Student: What surface of this cyanobacterial (Cyanophyceae) sulfotransferase does the 78-residue minibinder cover?

The target is: MVNILERIQNRIQKTSKQFQRPSTLKIFGIGTLKTGTTTLGAALEKLGFNHTHEDREYLLSLVREDNLEKVYQWVDQYDSFEDWPWPLIYKELAVTYPKSRFILTTRENEEKWLRSMVKHSEKFGPTKGREMFFGHGAPQGNEVAYVDRYLQHNQEVRDYFKDQPDRLLEVCWEQGDDWEKLCSFLGLPLIEEEFPKVNTASNRINK

The starting binder is: SDDDDEDLDDDELRRRGRRILREADRRRREDGDGDGRPYNIDDEEDIKEQARSMERHGFSDDAIIIVVIRYFRRKAQQ

The predicted pose of the binder on its target:
């Protein structure tokens, strides 16, 4: 139970945070899983962004409860983000962080994506993020719904940013997108390091 | 854990899809599963039920994926 003094203090703190909310660049990876989100995270870290992989389950719970103010308090601490829950709330993020940029990671086609999803689900089982996003915790028995949602999400993202083309980058790592496309989008000079190729046949790291 | 990058070209997808669907229909009829009408491979609800039936009748994930992706590929061509 929150007493009246705590409510007043929480309101004052919330107002103060709103005045101090940074106008710096935020970078949100908004591709679904199995689109090379780990590669995106590794690339953003190499570029010097304060990138977070942490607390996905906590953030998913906040999104389910529609407690986005606490999500924004979390976001204020970092520069870049990937995986859950960002695909669920990219429209709200775009409004709240008007200088933010978004990166939609994709697979070459929906067959490669579905095969990866089925294989991943065999290893790791059903998850809350998949249930929230796809309506089903696992793709087995729900393959049509999974492919529909994957294609729908990607198209909805393209449509949302159609009039804001400088805010969205679409990449497919397996089709050869790398530093040139990413750094150009972010307005950064090319980096001389090898592009992180996580989960390729030649560079795969078993977990 | 590592070779989910195999793609079928359209002819192979079509050929294997036909074989898989014929066997799936046979097993479904043998068990009296469903209402007996043929599934329309271009109808979304029928493909959803076909995939679930195939799982119940012991088809591999690969076979189910082929049937589902064939549906989406045919839909995209229309």
């Amino acid at each position: 139970m929150v007493n009246i003094l705590e409510r007043i203090q929480n309101r004052i703190q919330k107002t103060s945070k709103q005045f101090q909310r940074p106008s710096t660049l935020k970078i949100f990876g908004i591709g679904t899983l199995k689109t090379g989100t780990t590669t995106l995270g590794a690339a953003l870290e190499k570029l010097g962004f304060n990138h977070t992989h942490e607390d996905r389950e906590y953030l998913l719970s906040l999104v389910r409860e529609d407690n986005l103010e606490k999500v924004y308090q979390w976001v204020d601490q970092y520069d870049s983000f990937e995986d859950w829950p960002w695909p669920l709330i990219y429209k709200e993020l775009a409004v709240t962080y008007p200088k933010s940029r978004f990166i939609l990671t994709t697979r070459e086609n929906e067959e490669k994506w579905l095969r990866s999803m089925v294989k991943h689900s065999e290893k790791f089982g059903p998850t809350k993020g998949r249930e929230m996003f796809f309506g089903h915790g696992a793709p087995q028995g729900n393959e049509v719904a999974y492919v529909d949602r994957y294609l729908q999400h990607n198209q909805e993202v393209r449509d949302y940013f159609k009039d804001q083309p400088d805010r969205l980058l679409e990449v497919c790592w397996e089709q050869g997108d790398d530093w040139e496309k990413l750094c150009s989008f972010l307005g950064l000079p090319l980096i001389e390091e090898e592009f992180p190729k996580v989960n390729t046949a030649s560079n795969r790291i078993n977990k | 854990s590592d070779d989910d990058d195999e793609d079928l070209d359209d002819d192979e997808l079509r050929r294997r899809g036909r074989r898989i669907l014929r066997e799936a229909d046979r097993r479904r009829r043998e068990d009296g599963d469903g209402d007996g009408r043929p599934y329309n491979i271009d109808d979304e609800e029928d493909i959803k039920e076909q995939a679930r039936s195939m799982e119940r009748h012991g088809f591999s994930d690969d076979a189910i994926i082929i049937v589902v992706i064939r549906y989406f590929r045919r839909k995209a061509q229309q």

Tutor: A mostly helical patch, where hydrophobic Leu114, Val118, Val144, Val147 and Leu151 lie among acidic residues and Arg115. The binder meets it mainly with helix 3, helped by helix 2 and the N-terminal loop. Here, residues numbered above 100 are the target's and the rest are the binder's. All structures and outcomes are predictions, presumably reasonable, but unmeasured.

Student: With the starting design as the reference, what does p.Arg52Glu + p.Asp62Glu do?

Tutor: It comes out behind in the prediction. Arg52 in helix 2 rests against Gly141, and Asp62 in helix 3 forms a salt bridge with Arg115. Extra negative charge may suit this acidic surface poorly, but the candidate has no reliable placement, and neither mutation is isolated.

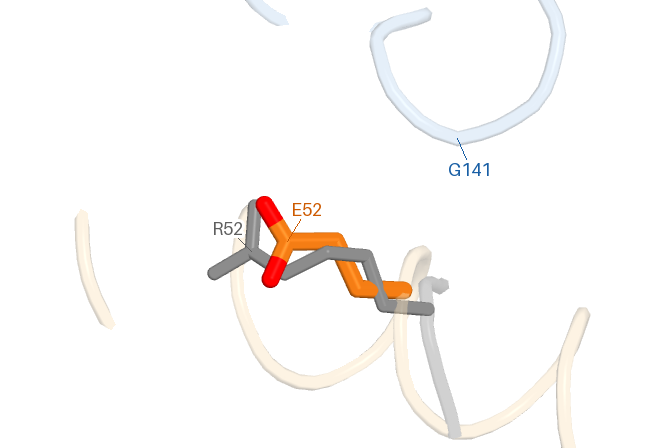
The mutation p.Arg52Glu beside target Gly141, with the old side chain gray, the new one orange and the target blue. In every panel, a dashed line is a polar contact in that particular model; some don't hold up in repeat predictions, and the text doesn't count them.

Student: And p.Ser1Thr + p.Phe72Asn?

Tutor: Computed binding goes down sharply. Ser1 only grazes Lys119, whereas Phe72 in helix 3 covers Val144, Val147, Asp148 and Leu151. Replacing that ring with a small polar amide is the likelier reason no convincing complex emerges.

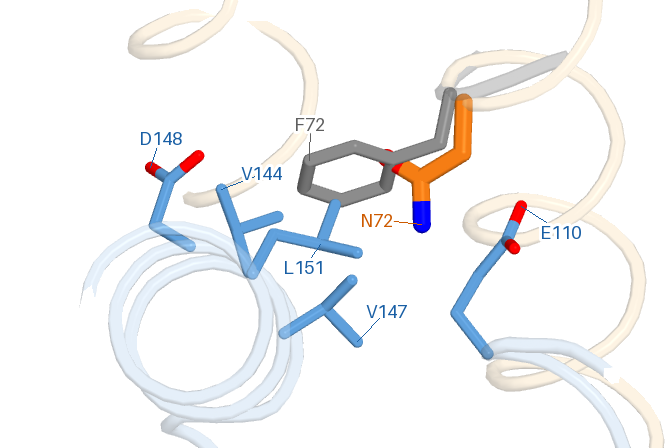
The mutation p.Phe72Asn, overlaid on the earlier pose, with target Val144, Val147, Asp148 and Leu151.

Student: What about p.Asp7Thr?

Tutor: It is computed to be strongly unfavorable. Loop residue Asp7 touches Lys112 and hydrogen-bonds to Asn109, although it lies near acidic Glu108 and Glu111. Losing that bond might matter here, but the threonine cannot be placed reliably.

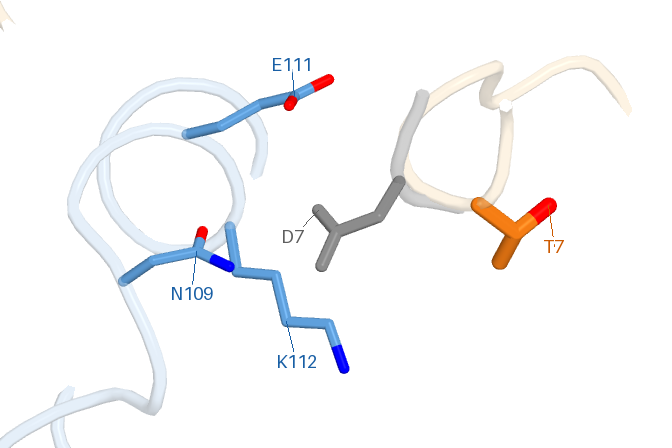
The mutation p.Asp7Thr, overlaid on the earlier pose, with target Asn109, Glu111 and Lys112.

Student: And p.Asp7Thr + p.Arg22Glu + p.Gly58Arg?

Tutor: This comes out ahead in the prediction and becomes the reference. Thr7 lies against Glu111 and Lys112, giving up both the hydrogen bond and the charge repulsion. Since threonine alone fares badly, its companions evidently matter. Yet neither position 22 in helix 1 nor loop position 58 steadily touches the target, so the contacts leave the reversal unexplained.

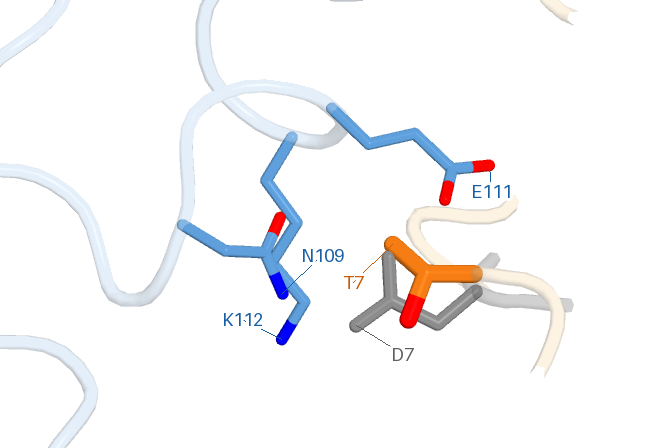
The mutation p.Asp7Thr beside target Asn109, Glu111 and Lys112.

Student: How does p.Asp61Ser fare?

Tutor: Computed binding goes up, making this the reference. Asp61 in helix 3 touches Val118 but sits close to negatively charged Glu122. Serine instead hydrogen-bonds to that glutamate, plausibly turning repulsion into attraction.

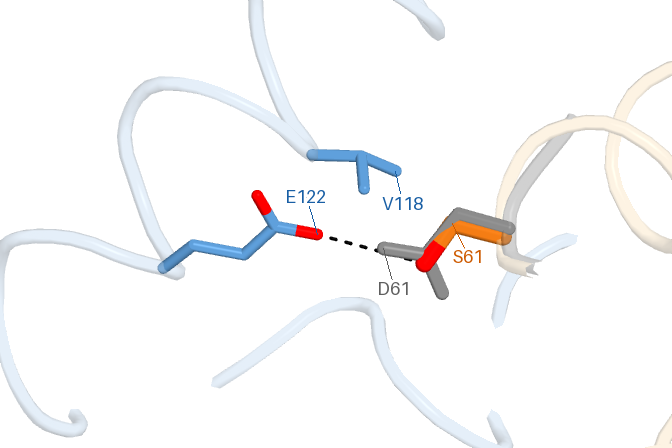
The mutation p.Asp61Ser beside target Val118 and Glu122.

Student: What of p.Glu6Phe + p.Lys48Ile + p.Phe72Trp?

Tutor: It falls far behind in the prediction, with no dependable arrangement. In the reference, Glu6 brushes Glu111 and Arg115, while Lys48 leans on Val144. Tryptophan may be too bulky for the Phe72 site, though any of these mutations could be responsible.

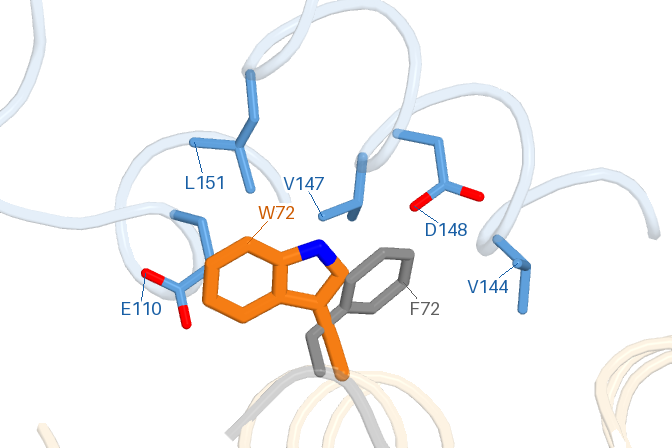
The mutation p.Phe72Trp beside target Val144, Val147, Asp148 and Leu151.

Student: And p.Ala51Asn?

Tutor: Computed binding drops steeply. Ala51 in helix 2 just reaches Glu143. A larger, polar side chain may fit poorly there, although the candidate's position is too uncertain to show how.

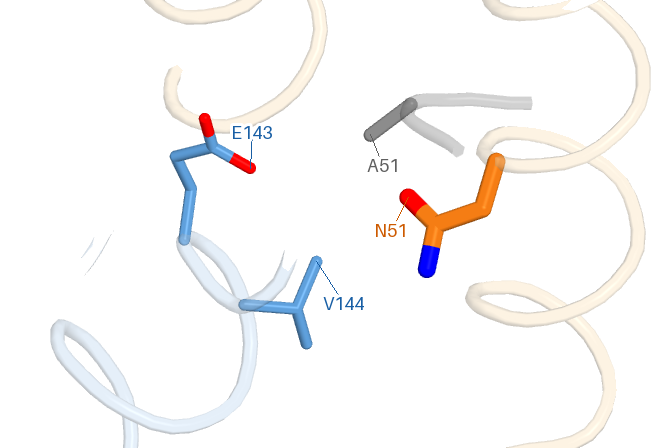
The mutation p.Ala51Asn beside target Glu143 and Val144.

Student: What happens with p.Glu44Arg + p.Val68Thr?

Tutor: It is computed to be very unfavorable, and no clear complex results. Glu44 touches Val144 near Asp148, so arginine could in principle ease repulsion. However, Val68 nestles against Glu143 and Val144, where threonine might bury an unpaired hydroxyl. Their effects cannot be separated.

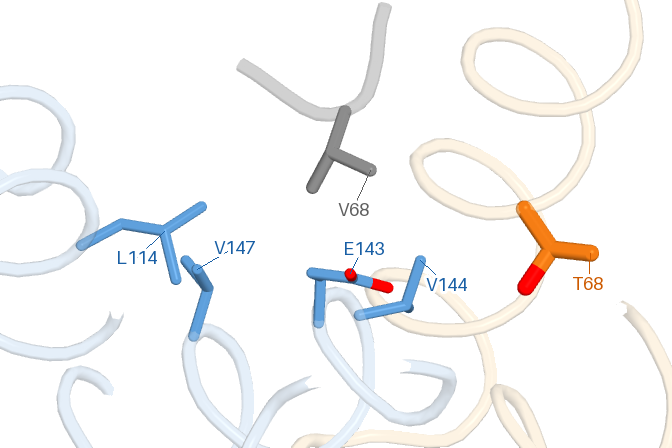
The mutation p.Val68Thr, overlaid on the earlier pose, with target Leu114, Glu143, Val144 and Val147.

Student: And with p.Arg52Tyr + p.Asp62Val?

Tutor: Computed binding goes far down, and the docking is uncertain. Arg52 only skims Gly141 in this reference, while Asp62 pairs with Arg115. Valine cannot form that salt bridge, making it the likelier cause.

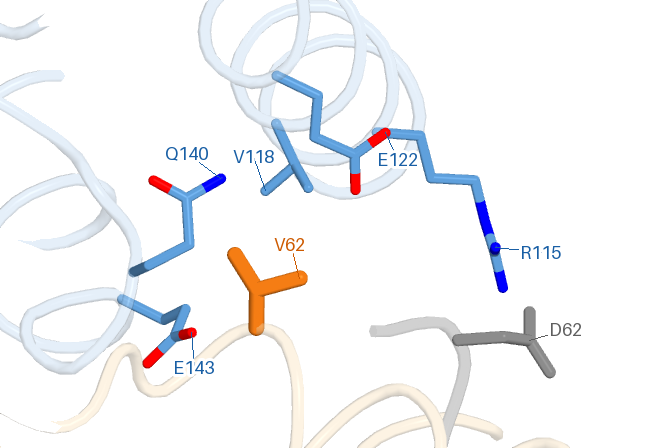
The mutation p.Asp62Val, overlaid on the earlier pose, with target Arg115, Val118 and Glu122.

Student: How about p.Thr7Val + p.Ile47Val?

Tutor: It comes out about level in the prediction, so the reference stays. Val7 keeps the contacts with Glu111 and Lys112, suggesting that threonine's hydroxyl is dispensable. At position 47 in helix 2, either side chain lightly touches Val144.

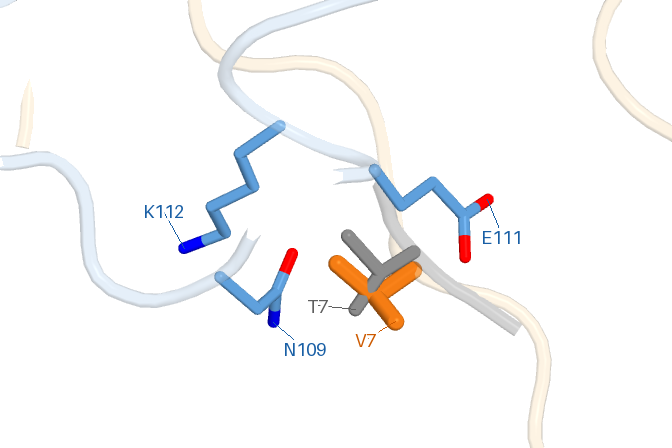
The mutation p.Thr7Val beside target Asn109, Glu111 and Lys112.

Student: What does p.Arg52Leu + p.Ile69Leu do?

Tutor: It is computed to be strongly unfavorable. Leu52 sits more closely against Gly141, while Leu69 in helix 3 keeps Glu110 and Glu111 but loses Leu114. Isoleucine's branching may be what reaches that hydrophobic partner, though position 52 could also contribute.

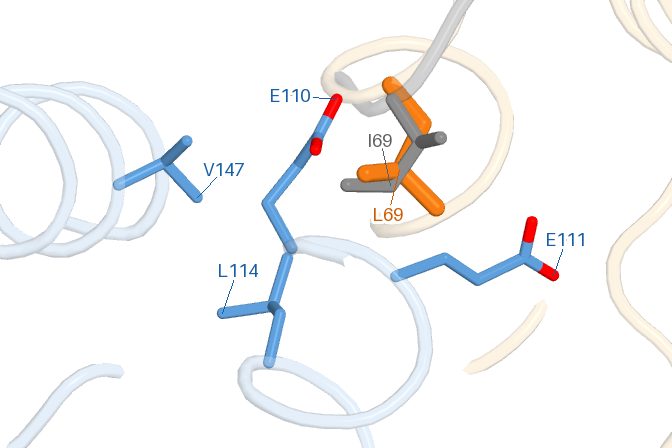
The mutation p.Ile69Leu beside target Glu110, Glu111, Leu114 and Val147.

Student: And p.Glu55Ser + p.Asp62Pro + p.Phe72Asn?

Tutor: This lands far behind in the prediction, without a trustworthy placement. It removes the glutamate that hydrogen-bonds to the Gly141 backbone, the partner of Arg115 and the aromatic ring together. Proline may also disturb helix 3.

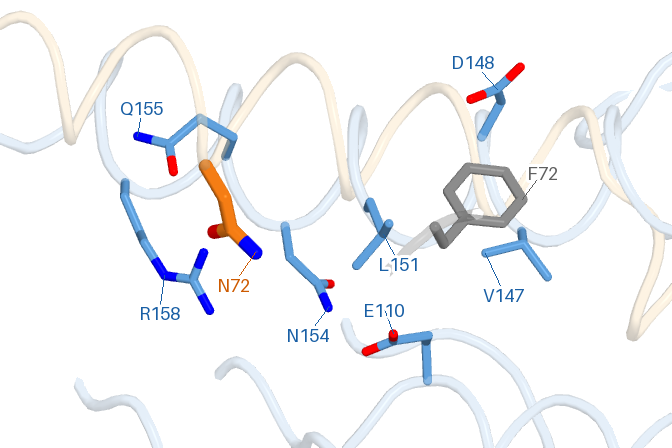
The mutation p.Phe72Asn, overlaid on the earlier pose, with target Val147, Asp148 and Leu151.

Student: What about p.Arg19Ala + p.Glu55Leu?

Tutor: It is computed to be favorable and becomes the reference. Position 55 in helix 2 trades its hydrogen bond to the Gly141 backbone for packing against Gln140, and the salt bridge from Lys75 to Asp148 disappears. Nonpolar packing and less charge beside an acidic surface may outweigh those losses. Position 19 in helix 1 makes no lasting contact, but could still contribute.

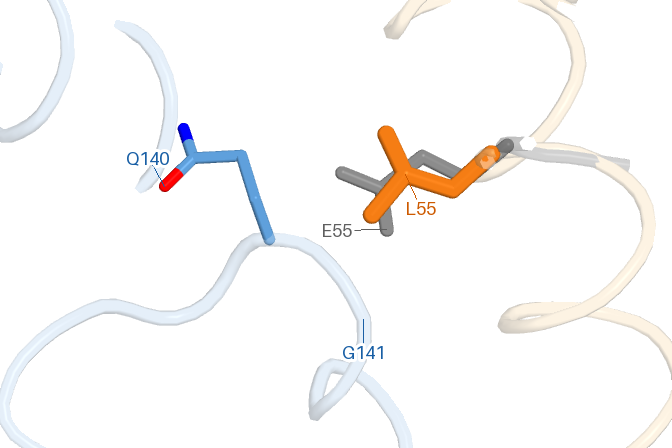
The mutation p.Glu55Leu beside target Gln140 and Gly141.

Student: How does p.Ile47Val + p.Ala51Asn + p.Ala63Asp fare?

Tutor: Computed binding goes down heavily, leaving the complex ill defined. Ile47 now rests against Val144, so shortening it may cost packing, while Ala63 has no regular target partner. Asn51 is the main suspect, given its result alone.

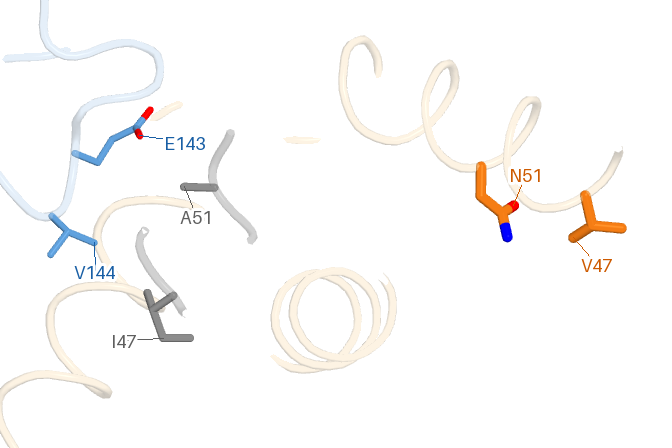
The mutations p.Ile47Val + p.Ala51Asn, overlaid on the earlier pose, with target Glu143 and Val144.

Student: And p.Ala51Asn alone on this reference?

Tutor: It again comes out far behind in the prediction, with no settled placement. Alanine's contact with Glu143 is slight, so its value may lie in being small and favoring a helix.

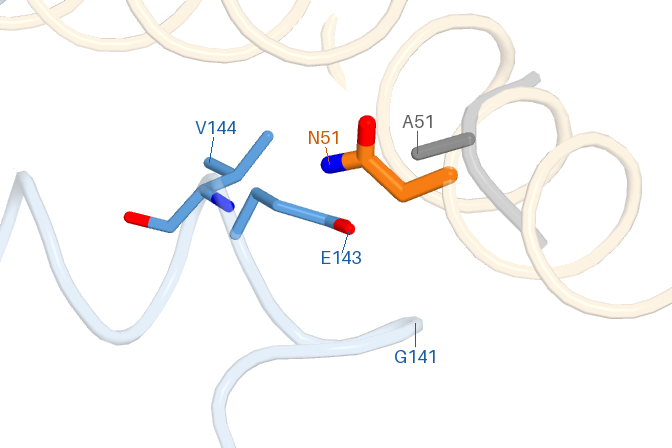
The mutation p.Ala51Asn, overlaid on the earlier pose, with target Gly141, Glu143 and Val144.

Student: What of p.Asp25Ala + p.Ala51Asn + p.Ala63Asp?

Tutor: It is computed to be very unfavorable. Asn51 hydrogen-bonds to Glu143 and Val68 gains contact with Leu114, but Glu44 leaves Val144 and Arg52 leaves Gly141. Positions 25 and 63 have no steady target partners. The new bond may come at the price of unseating helix 2.

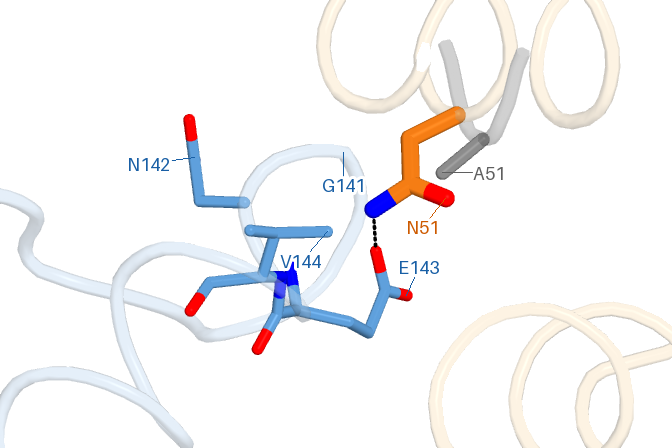
The mutation p.Ala51Asn beside target Gly141, Asn142, Glu143 and Val144.

Student: And p.Leu8Met + p.Glu44Asp + p.Ile69Leu?

Tutor: Computed binding falls sharply, and the new contacts are uncertain. Leu8 bonds to Glu111 through its backbone, which methionine could preserve. A shorter Asp44 might lose Val144 while keeping its charge near Asp148, and Leu69 might again miss Leu114.

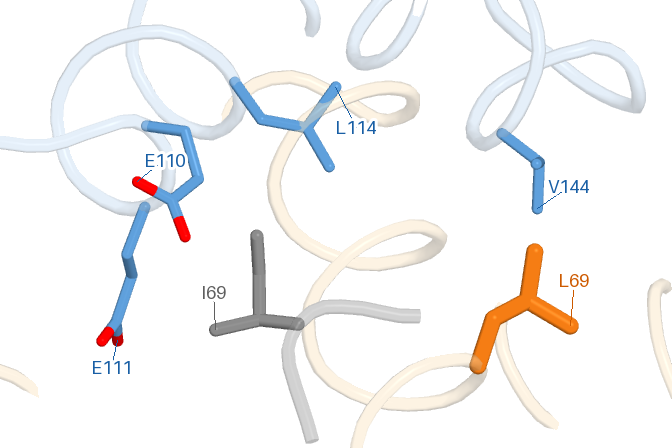
The mutation p.Ile69Leu, overlaid on the earlier pose, with target Glu110, Glu111 and Leu114.

Student: How about p.Ile47Val + p.Ala51Asn + p.Arg70Tyr?

Tutor: It comes out far behind in the prediction, with no credible docking. Arg70 in helix 3 has no consistent target contact, and Val47 may reach Val144 less well. Asn51, near Glu143, could account for the drop by itself.

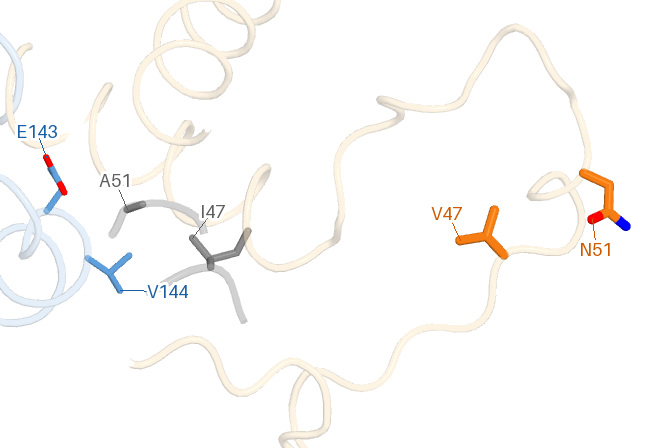
The mutations p.Ile47Val + p.Ala51Asn, overlaid on the earlier pose, with target Glu143 and Val144.

Student: Which design is best overall?

Tutor: The one carrying p.Asp7Thr + p.Arg19Ala + p.Arg22Glu + p.Glu55Leu + p.Gly58Arg + p.Asp61Ser. It comes out far ahead of the start in the prediction, with a confidently modelled interface.

Its sequence is: SDDDDETLDDDELRRRGRAILEEADRRRREDGDGDGRPYNIDDEEDIKEQARSMLRHRFSSDAIIIVVIRYFRRKAQQ

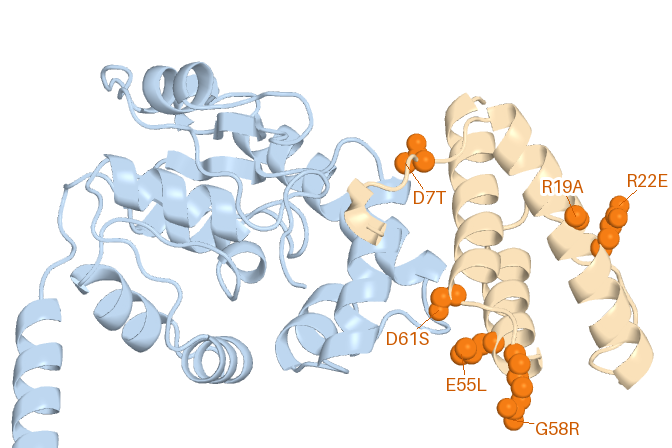
The whole final complex, with the target pale blue, the binder pale orange and side chains that differ from the start as orange spheres.

Student: So what does this target want from a binder?

Tutor: The predictions favor a hydrophobic face on helix 3: Ile65 and Ile69 against Leu114, Ile64 and Val68 around Glu143, and Phe72 across Val144, Val147 and Leu151. Salt bridges flank it, from Asp62 to Arg115 and from Arg73 to Glu111. Helix 2 adds packing against Val144 from Glu44, Ile47 and Lys48, with a small alanine at 51.

At the edges, they favor neutral replacements for certain acids. Ser61 beside Glu122 is the clearest case, while Leu55 and threonine or valine at 7 are supported only alongside other mutations. They disfavor asparagine at 51 even when it gains a hydrogen bond. Less certainly, because these come in combinations, they also disfavor asparagine or tryptophan at 72, leucine at 69, threonine at 68, and replacing Asp62, Arg52 or Glu44.